Scientist: The target is a DUF1214 domain-containing protein from Ruminococcus, possibly just one domain of it: MIQDSAYVVAAADDSGAPLESRNRYRLHIPADGYPHASVFWSITLYGEPSKYLVPNPIGRFKINTYDLQDGSVEKNPDGSLDIFISADESEEELARKNWLPAPKTEEHFSLALRVYTPDEQTIRGEWEPPVLERI

The starting binder is a nanobody, numbered sequentially rather than by an antibody scheme: EVQLVESGGGLVQAGGFLRLSCELRGSTVSKYGVAWFRQAPGKEREFVAGMSRSWGPAEFVKGRFTISRDNAKSTVYLQMSSLKPEDTAIYFCARSESPRFSFSSSFYDYWGRGTQVTVSS

Structure prediction before any mutation:
Amino acid sequence: MIQDSAYVVAAADDSGAPLESRNRYRLHIPADGYPHASVFWSITLYGEPSKYLVPNPIGRFKINTYDLQDGSVEKNPDGSLDIFISADESEEELARKNWLPAPKTEEHFSLALRVYTPDEQTIRGEWEPPVLERI
Amino acid sequence: EVQLVESGGGLVQAGGFLRLSCELRGSTVSKYGVAWFRQAPGKEREFVAGMSRSWGPAEFVKGRFTISRDNAKSTVYLQMSSLKPEDTAIYFCARSESPRFSFSSSFYDYWGRGTQVTVSS
């Protein structure tokens, strides 16, 4: 049984600036920054202020544990993960594969991180939310 | 030298409210991950709430405790509501060297001495 053990929202980047749809962002998980193997995580992007999922050409609304497992997104050679957030598709091949689309019709967005444990236990181990950097 | 000083603990009846404060001396608060942990007698220190500049607040005492901060005062707060006897513990404030926060106590580099919260039935 999976339970929602933590829910965390980001509406600002790591510098503290609001997340703006016109900007480009990198969401980064270091190679040693993944949750324990038993933890399922998901990051969903919502338009602001609507709180709606963002219509987009590739039908991607979130990145989660399964996307890593099935190859929908690709890790860096060092084992870290970069997810690229922008309203428009990037020219760079990895950024296209690892794209999480931002809204074209709303000026701001937010990210919701959900962390689930299979045993109704609190989150354990060395884990932290991803780095969120404007690029 | 960075020092964290907690205050605001005390004795409160079940269903009550408290606000804990943590003053960060010799440090800004806005650049770093911050968290509250608690430790009851005979138990391990456990995560209560945390935040960073980008992410948070995050909490495990769902809906009852809220972390916040005042960058101008270099102070972190824990607003506690609907207190229960099981919340009785020493509450610790922590700051990391990283701009990120973690659910793990080993992530944090600076700790206060703690403030006692006692919830009577």

Where does it sit?

Colleague: Its CDR2 loop lies along the target's Ala6–Ala10 strand and the loop holding Asp13 and Asp14, while CDR3 reaches the target's stretch from Ile123 to Val131. All structures and outcomes here are predictions, and experiments might disagree.

Scientist: We begin with Ser54→Thr, Gly56→Ile and Pro57→Met in CDR2. Ser54 hydrogen-bonds to target Asp14, Gly56 pairs with Val9's backbone, and Pro57 grazes Tyr7 and Val8. What happens?

Colleague: The set is predicted to improve binding and becomes the incumbent, the design to beat. Thr54 keeps its bond, adds one to target Asp13's backbone and touches Leu132. Ile56 retains its pairing, Met57 rests on Val8, and binder Ala58 now pairs with Tyr7. Replacing glycine and proline may favor a strand-like shape, though no single change can take the credit.

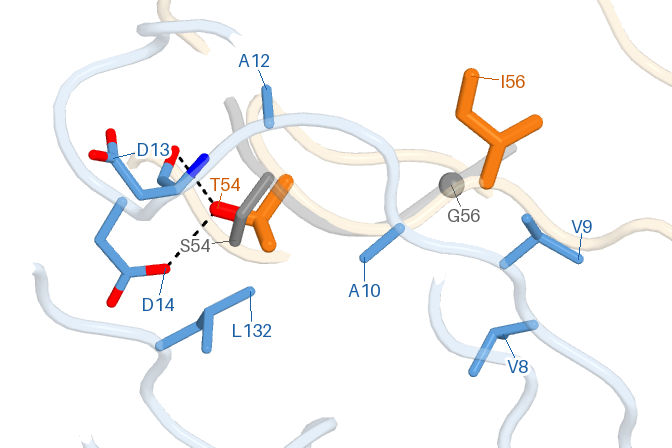
Ser54→Thr and Gly56→Ile near target Val9, Asp13, Asp14 and Leu132, with old side chains gray, new ones orange and target residues blue. Each close-up shows one of several predicted models, with close polar atoms joined by dashes; the text goes by what most predictions agree on, which may be fewer bonds.

Scientist: What about Arg53→Phe in CDR2, with Phe103→Trp and Ser104→Pro in CDR3? Arg53 bonds to target Asp14's backbone, Phe103 lies against Ala6, Ile123 and Trp127, and Ser104 brushes Arg124 and Gly125.

Colleague: Predicted binding is reduced, so the incumbent stays. Trp103 adds contact with target Arg124, and Pro104 hardly engages. Phe53 covers the same loop as arginine but loses the hydrogen bond, one plausible cost.

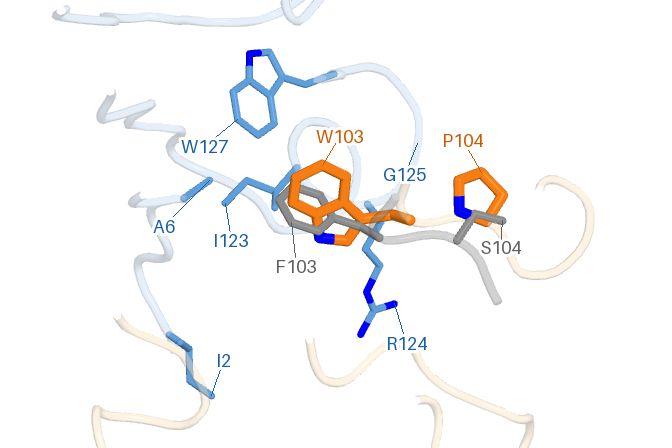
Phe103→Trp and Ser104→Pro near target Ala6, Ile123, Arg124 and Trp127.

Scientist: Next come Arg53→Lys and Trp55→Met. Arg53 lies along target Asp14 to Gly16. Trp55 contacts Val8, Val9, Ala10, Leu111, Leu113, Pro129 and Pro130, bonding to Pro130's backbone.

Colleague: The pair is predicted to be severely damaging and is dropped. No reliable pose emerges. Methionine probably cannot replace a broad ring that both covers a hydrophobic patch and donates a hydrogen bond, although lysine may share the blame.

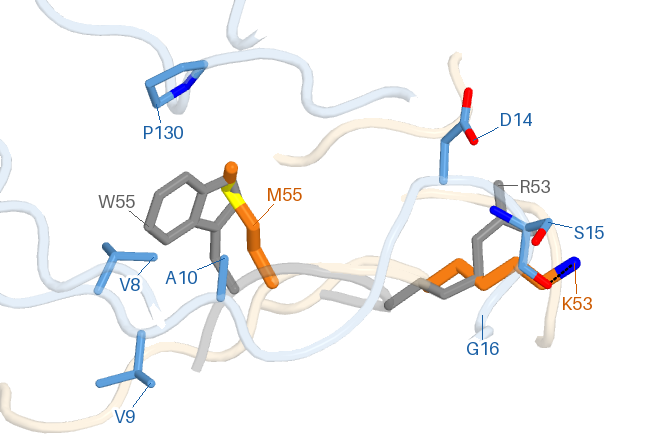
Trp55→Met and Arg53→Lys near target Val8, Ala10, Asp14 and Pro130.

Scientist: And Phe101→Gln with Phe107→Trp in CDR3? Phe101 touches target Val8 and Pro129, and Phe107 touches Glu128.

Colleague: The predicted effect is strongly negative, and neither is kept. The binder's placement becomes uncertain. Glutamine may suit that nonpolar spot poorly, or tryptophan may crowd the loop.

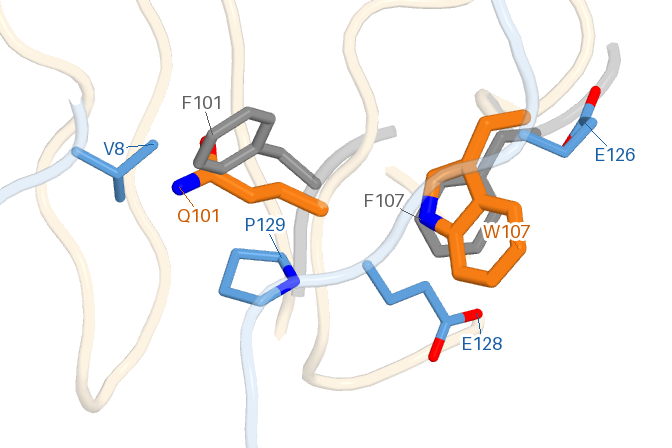
Phe101→Gln and Phe107→Trp near target Val8, Glu128 and Pro129.

Scientist: Now Thr54→Leu, Met57→Tyr and Phe101→Leu. Thr54 bonds to target Asp13 and Asp14, while the other two both contact Val8.

Colleague: This variant is far less likely to bind, by the model, and is discarded. There is no trustworthy pose to inspect. Leucine lacks threonine's hydroxyl, which makes position 54 a suspect.

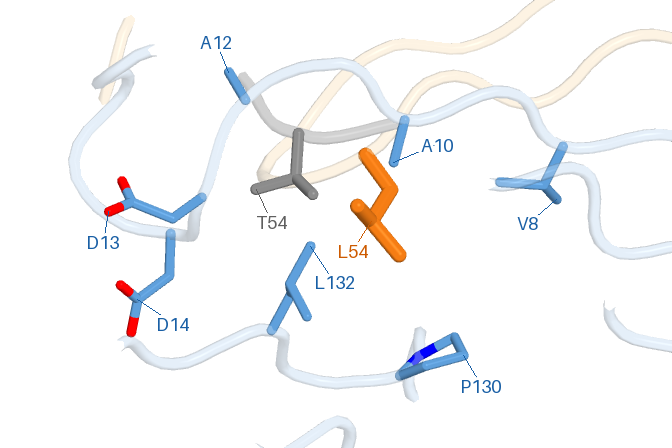
Thr54→Leu near target Asp13, Asp14 and Leu132.

Scientist: How do Ile56→Leu, Ser102→His and Ser104→Arg fare? Ile56 pairs with target Val9, and the two CDR3 serines only skim the stretch from Arg124 to Trp127.

Colleague: They are predicted to impair binding, so the incumbent holds. The model settles on no clear pose. Leucine favors strands less than isoleucine does, but that explanation is a guess.

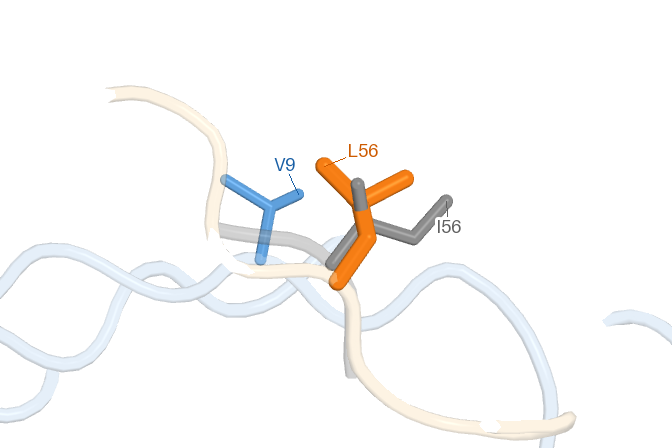
Ile56→Leu beside target Val9.

Scientist: What does Thr54→Asp do alone? That threonine bonds to target Asp13 and Asp14 and touches Leu132.

Colleague: Predicted binding is sharply reduced, and threonine stays. No dependable pose remains. A negative charge beside two target aspartates would likely be repelled, and it cannot donate hydrogen bonds as a hydroxyl does.

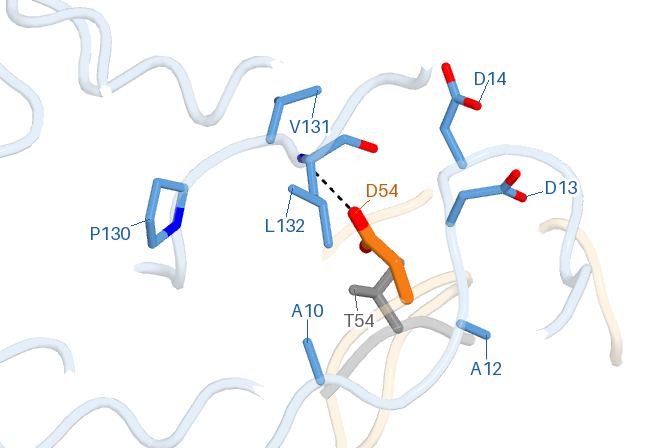
Thr54→Asp near target Asp13, Asp14 and Leu132.

Scientist: This round has Glu59→Gln, Ser102→Gln and Ser104→Arg. Glu59, in CDR2, leans on target Tyr7, and the serines still make only glancing contact.

Colleague: They are predicted to be tolerated, with about the same result, so the incumbent remains. Gln59 still touches target Tyr7, Gln102 grazes Glu128, and Arg104 meets Gly125. These positions seem peripheral, and Arg104 alone probably doesn't explain the earlier loss.

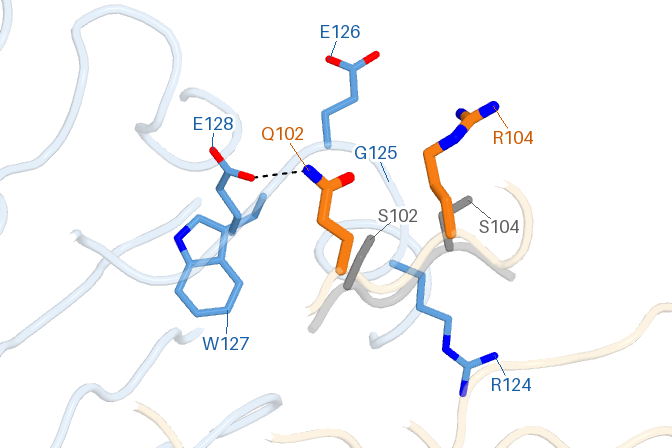
Ser102→Gln and Ser104→Arg near target Arg124, Gly125 and Glu128.

Scientist: What about Phe103→Tyr, where the ring sits against target Ala6, Ile123 and Trp127?

Colleague: It is predicted to be advantageous and is carried forward. Tyr103 lies against target Arg124 and Trp127. A hydroxyl may suit this partly polar spot, but no new hydrogen bond appears, so the contacts leave the gain largely unexplained.

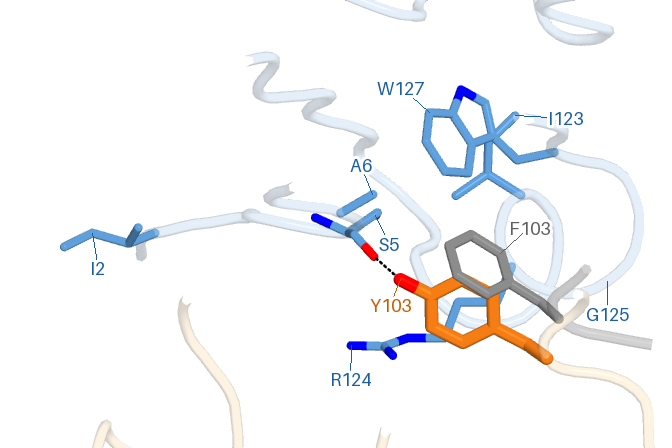
Phe103→Tyr near target Ala6, Ile123, Arg124 and Trp127.

Scientist: And Ser102→Asp? The serine now just brushes target Gly125.

Colleague: That is predicted to impair binding greatly, and it is rejected. Asp102 makes only faint contact with target Gly125 and Glu126. Since neutral glutamine was tolerated, repulsion from Glu126 and nearby Glu128 is a reasonable inference.

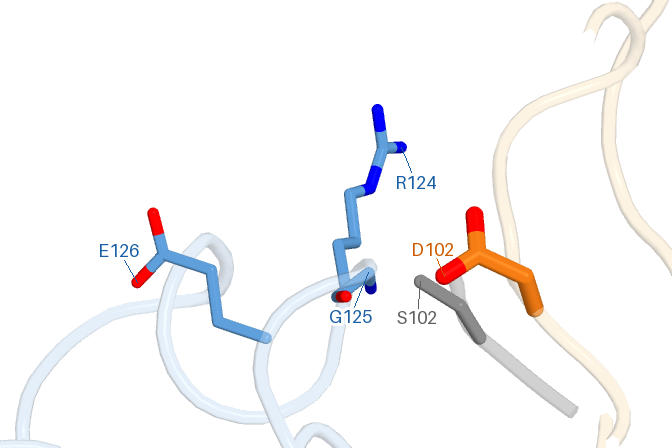
Ser102→Asp near target Arg124, Gly125 and Glu126.

Scientist: Then Trp55→Tyr, Ile56→Pro and Phe101→Glu. Trp55 covers the hydrophobic patch, Ile56 pairs with target Val9, and Phe101 touches Val8 and Pro129.

Colleague: By the model, binding becomes much less likely, and none is kept. No convincing pose forms. Each could hurt: tyrosine is smaller than tryptophan, proline lacks the backbone NH used in strand pairing, and glutamate puts charge against nonpolar residues.

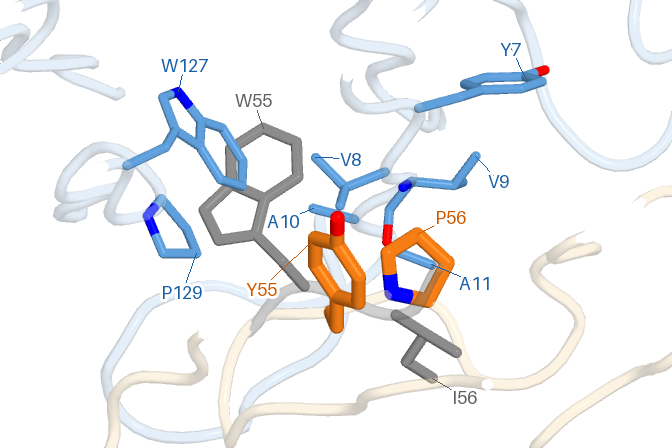
Trp55→Tyr and Ile56→Pro, laid onto the earlier design's pose, near target Val8, Val9, Ala10 and Pro129.

Scientist: How about Ser96→Gly and Arg100→Lys in CDR3? Ser96 has no lasting target contact, and Arg100 forms a salt bridge with target Glu128.

Colleague: The predicted effect is positive, giving a new incumbent. Gly96 stays clear of the target, and Lys100 touches its Trp127 and Glu128. Binder Arg53 now makes the salt bridge to Glu128 and bonds to Pro129's backbone. The loops may settle differently, though either change could be responsible.

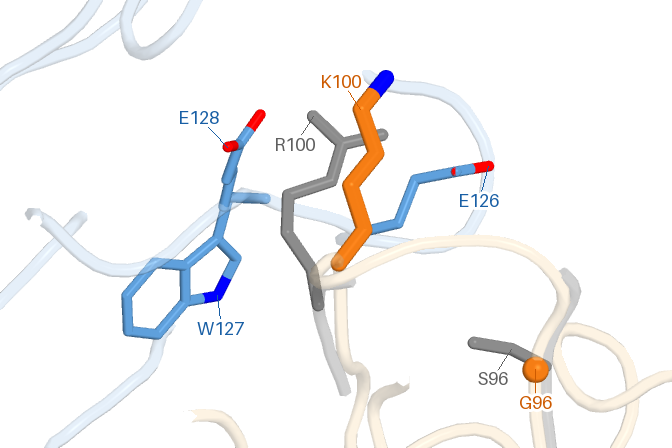
Arg100→Lys and Ser96→Gly, with the old binder laid onto the new pose, near target Glu126, Trp127 and Glu128.

Scientist: Next are Met57→Tyr, Ala58→Leu and Phe101→Gly. Met57 touches target Val8, and Ala58 pairs with Tyr7. Phe101 contacts Val8, Pro129 and Trp127, with a backbone bond to Trp127.

Colleague: Predicted binding is improved, and all three join the incumbent. The pose shifts. Gly101 lets go of the target, while Tyr57 covers its Val8 and Pro129, and Leu58 keeps the Tyr7 pairing. Binder Arg53 returns to the Asp14 loop. Tyr57 seems to inherit Phe101's job, with glycine perhaps making room, which could explain why it fared differently alongside Leu54 and Leu101.

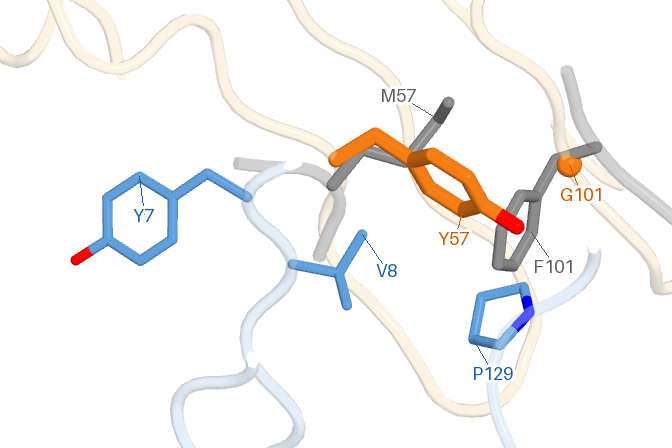
Phe101→Gly and Met57→Tyr, with the old binder laid onto the new pose, near target Tyr7, Val8 and Pro129.

Scientist: What of Arg53→Thr and Tyr103→Trp? Arg53 bonds to target Asp14's backbone. Tyr103 now touches Ala6 and Arg124 and bonds to Tyr7's backbone.

Colleague: Together they are predicted to be very damaging and are dropped. Thr53 loses steady contact, and binder Thr54 slips off target Asp13 and Leu132. Trp103 spreads over Ala6 to Val8, Thr122 and Trp127, but lacks the Tyr7 bond. Extra packing apparently cannot offset the lost hydrogen bonds.

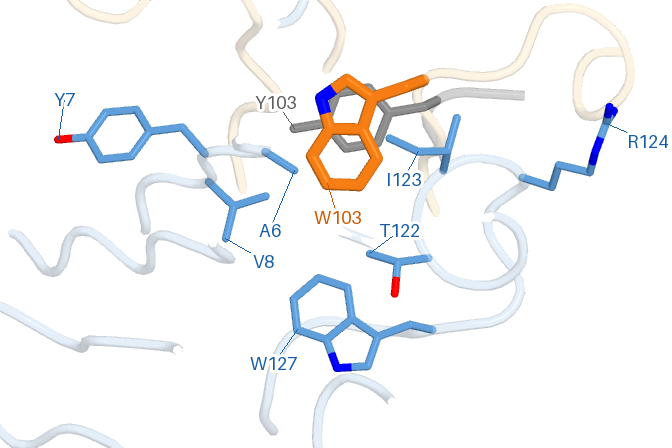
Tyr103→Trp near target Ala6, Tyr7, Val8, Thr122 and Trp127.

Scientist: And Tyr103→Phe alone, at that same spot by target Ala6, Tyr7 and Arg124?

Colleague: The predicted effect is heavily negative, so tyrosine stays. Phe103 touches target Ala6, Val8 and Arg124, but the Tyr7 bond disappears, and binder framework residue Phe60 leaves target Asp4. Only a hydroxyl is removed, so its hydrogen bond probably matters in this pose.

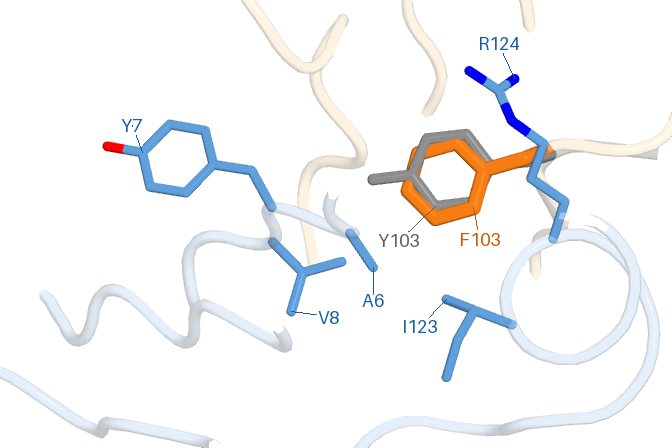
Tyr103→Phe near target Ala6, Tyr7, Val8 and Arg124.

Scientist: What about Arg53→Lys with Thr54→Tyr? These positions bond to the backbones of target Asp14 and Asp13, respectively.

Colleague: The pair is predicted to impair binding badly and is not kept. The pose moves, leaving Lys53 grazing target Ala12 and Tyr54 paired with Ala11's backbone. Binder Trp55 loses target Leu27, Leu113 and its Pro130 bond. The bulky tyrosine may lever it out of place, though lysine's part can't be separated.

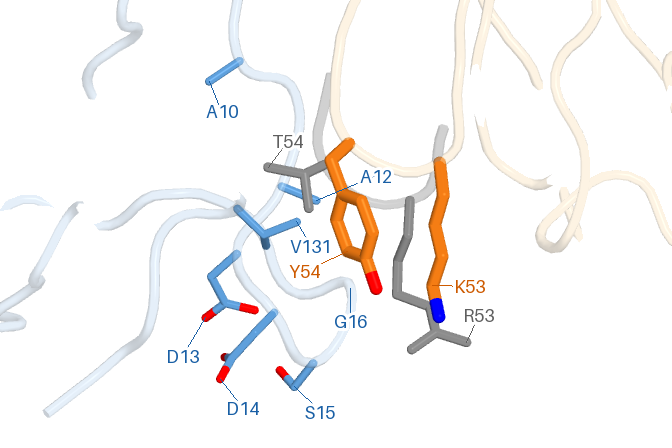
Thr54→Tyr and Arg53→Lys near target Ala12, Asp13, Asp14 and Val131.

Scientist: Which design comes out best overall?

Colleague: The one carrying Thr54, Ile56, Tyr57, Leu58, Gly96, Lys100, Gly101 and Tyr103. Its predicted binding is far better than the starting design's, and its modelled interface is confident: EVQLVESGGGLVQAGGFLRLSCELRGSTVSKYGVAWFRQAPGKEREFVAGMSRTWIYLEFVKGRFTISRDNAKSTVYLQMSSLKPEDTAIYFCARGESPKGSYSSSFYDYWGRGTQVTVSS

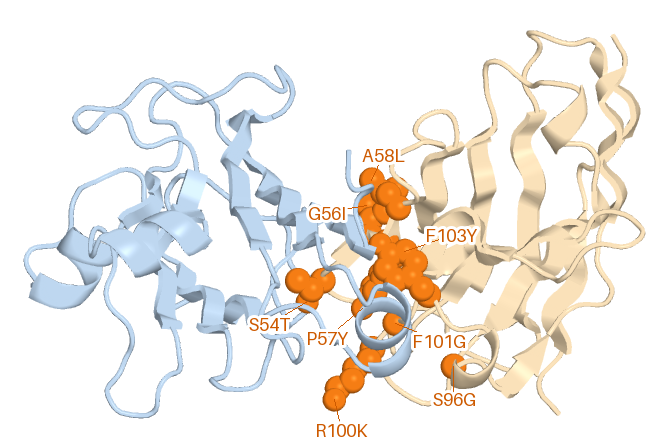
The whole final complex, with the target pale blue, the binder pale orange and side chains that differ from the start as orange spheres.

Scientist: So what does this target want from a binder?

Colleague: The predictions favor a CDR2 that pairs, through binder positions 56 and 58, with the backbone of target Val9 and Tyr7. Trp55 fills the hydrophobic patch and bonds to Pro130, while an aromatic ring covers Val8 and Pro129, best supplied here by Tyr57 alongside Gly101.

Around that core, they favor Arg53 and a small hydroxyl-bearing Thr54 at the target's Asp13–Asp14 loop, and Tyr103 bonding to target Tyr7. Binder Lys100 and Glu59 form salt bridges with target Glu128 and Arg124, though neither is shown to be essential.

The clearest things to avoid are aspartate at binder positions 54 or 102, both near acidic target residues, and losing Tyr103's hydroxyl. Replacing Arg53 or Trp55, or putting bulk at 54 or proline at 56, also looks unfavorable, but that evidence comes only from combined changes.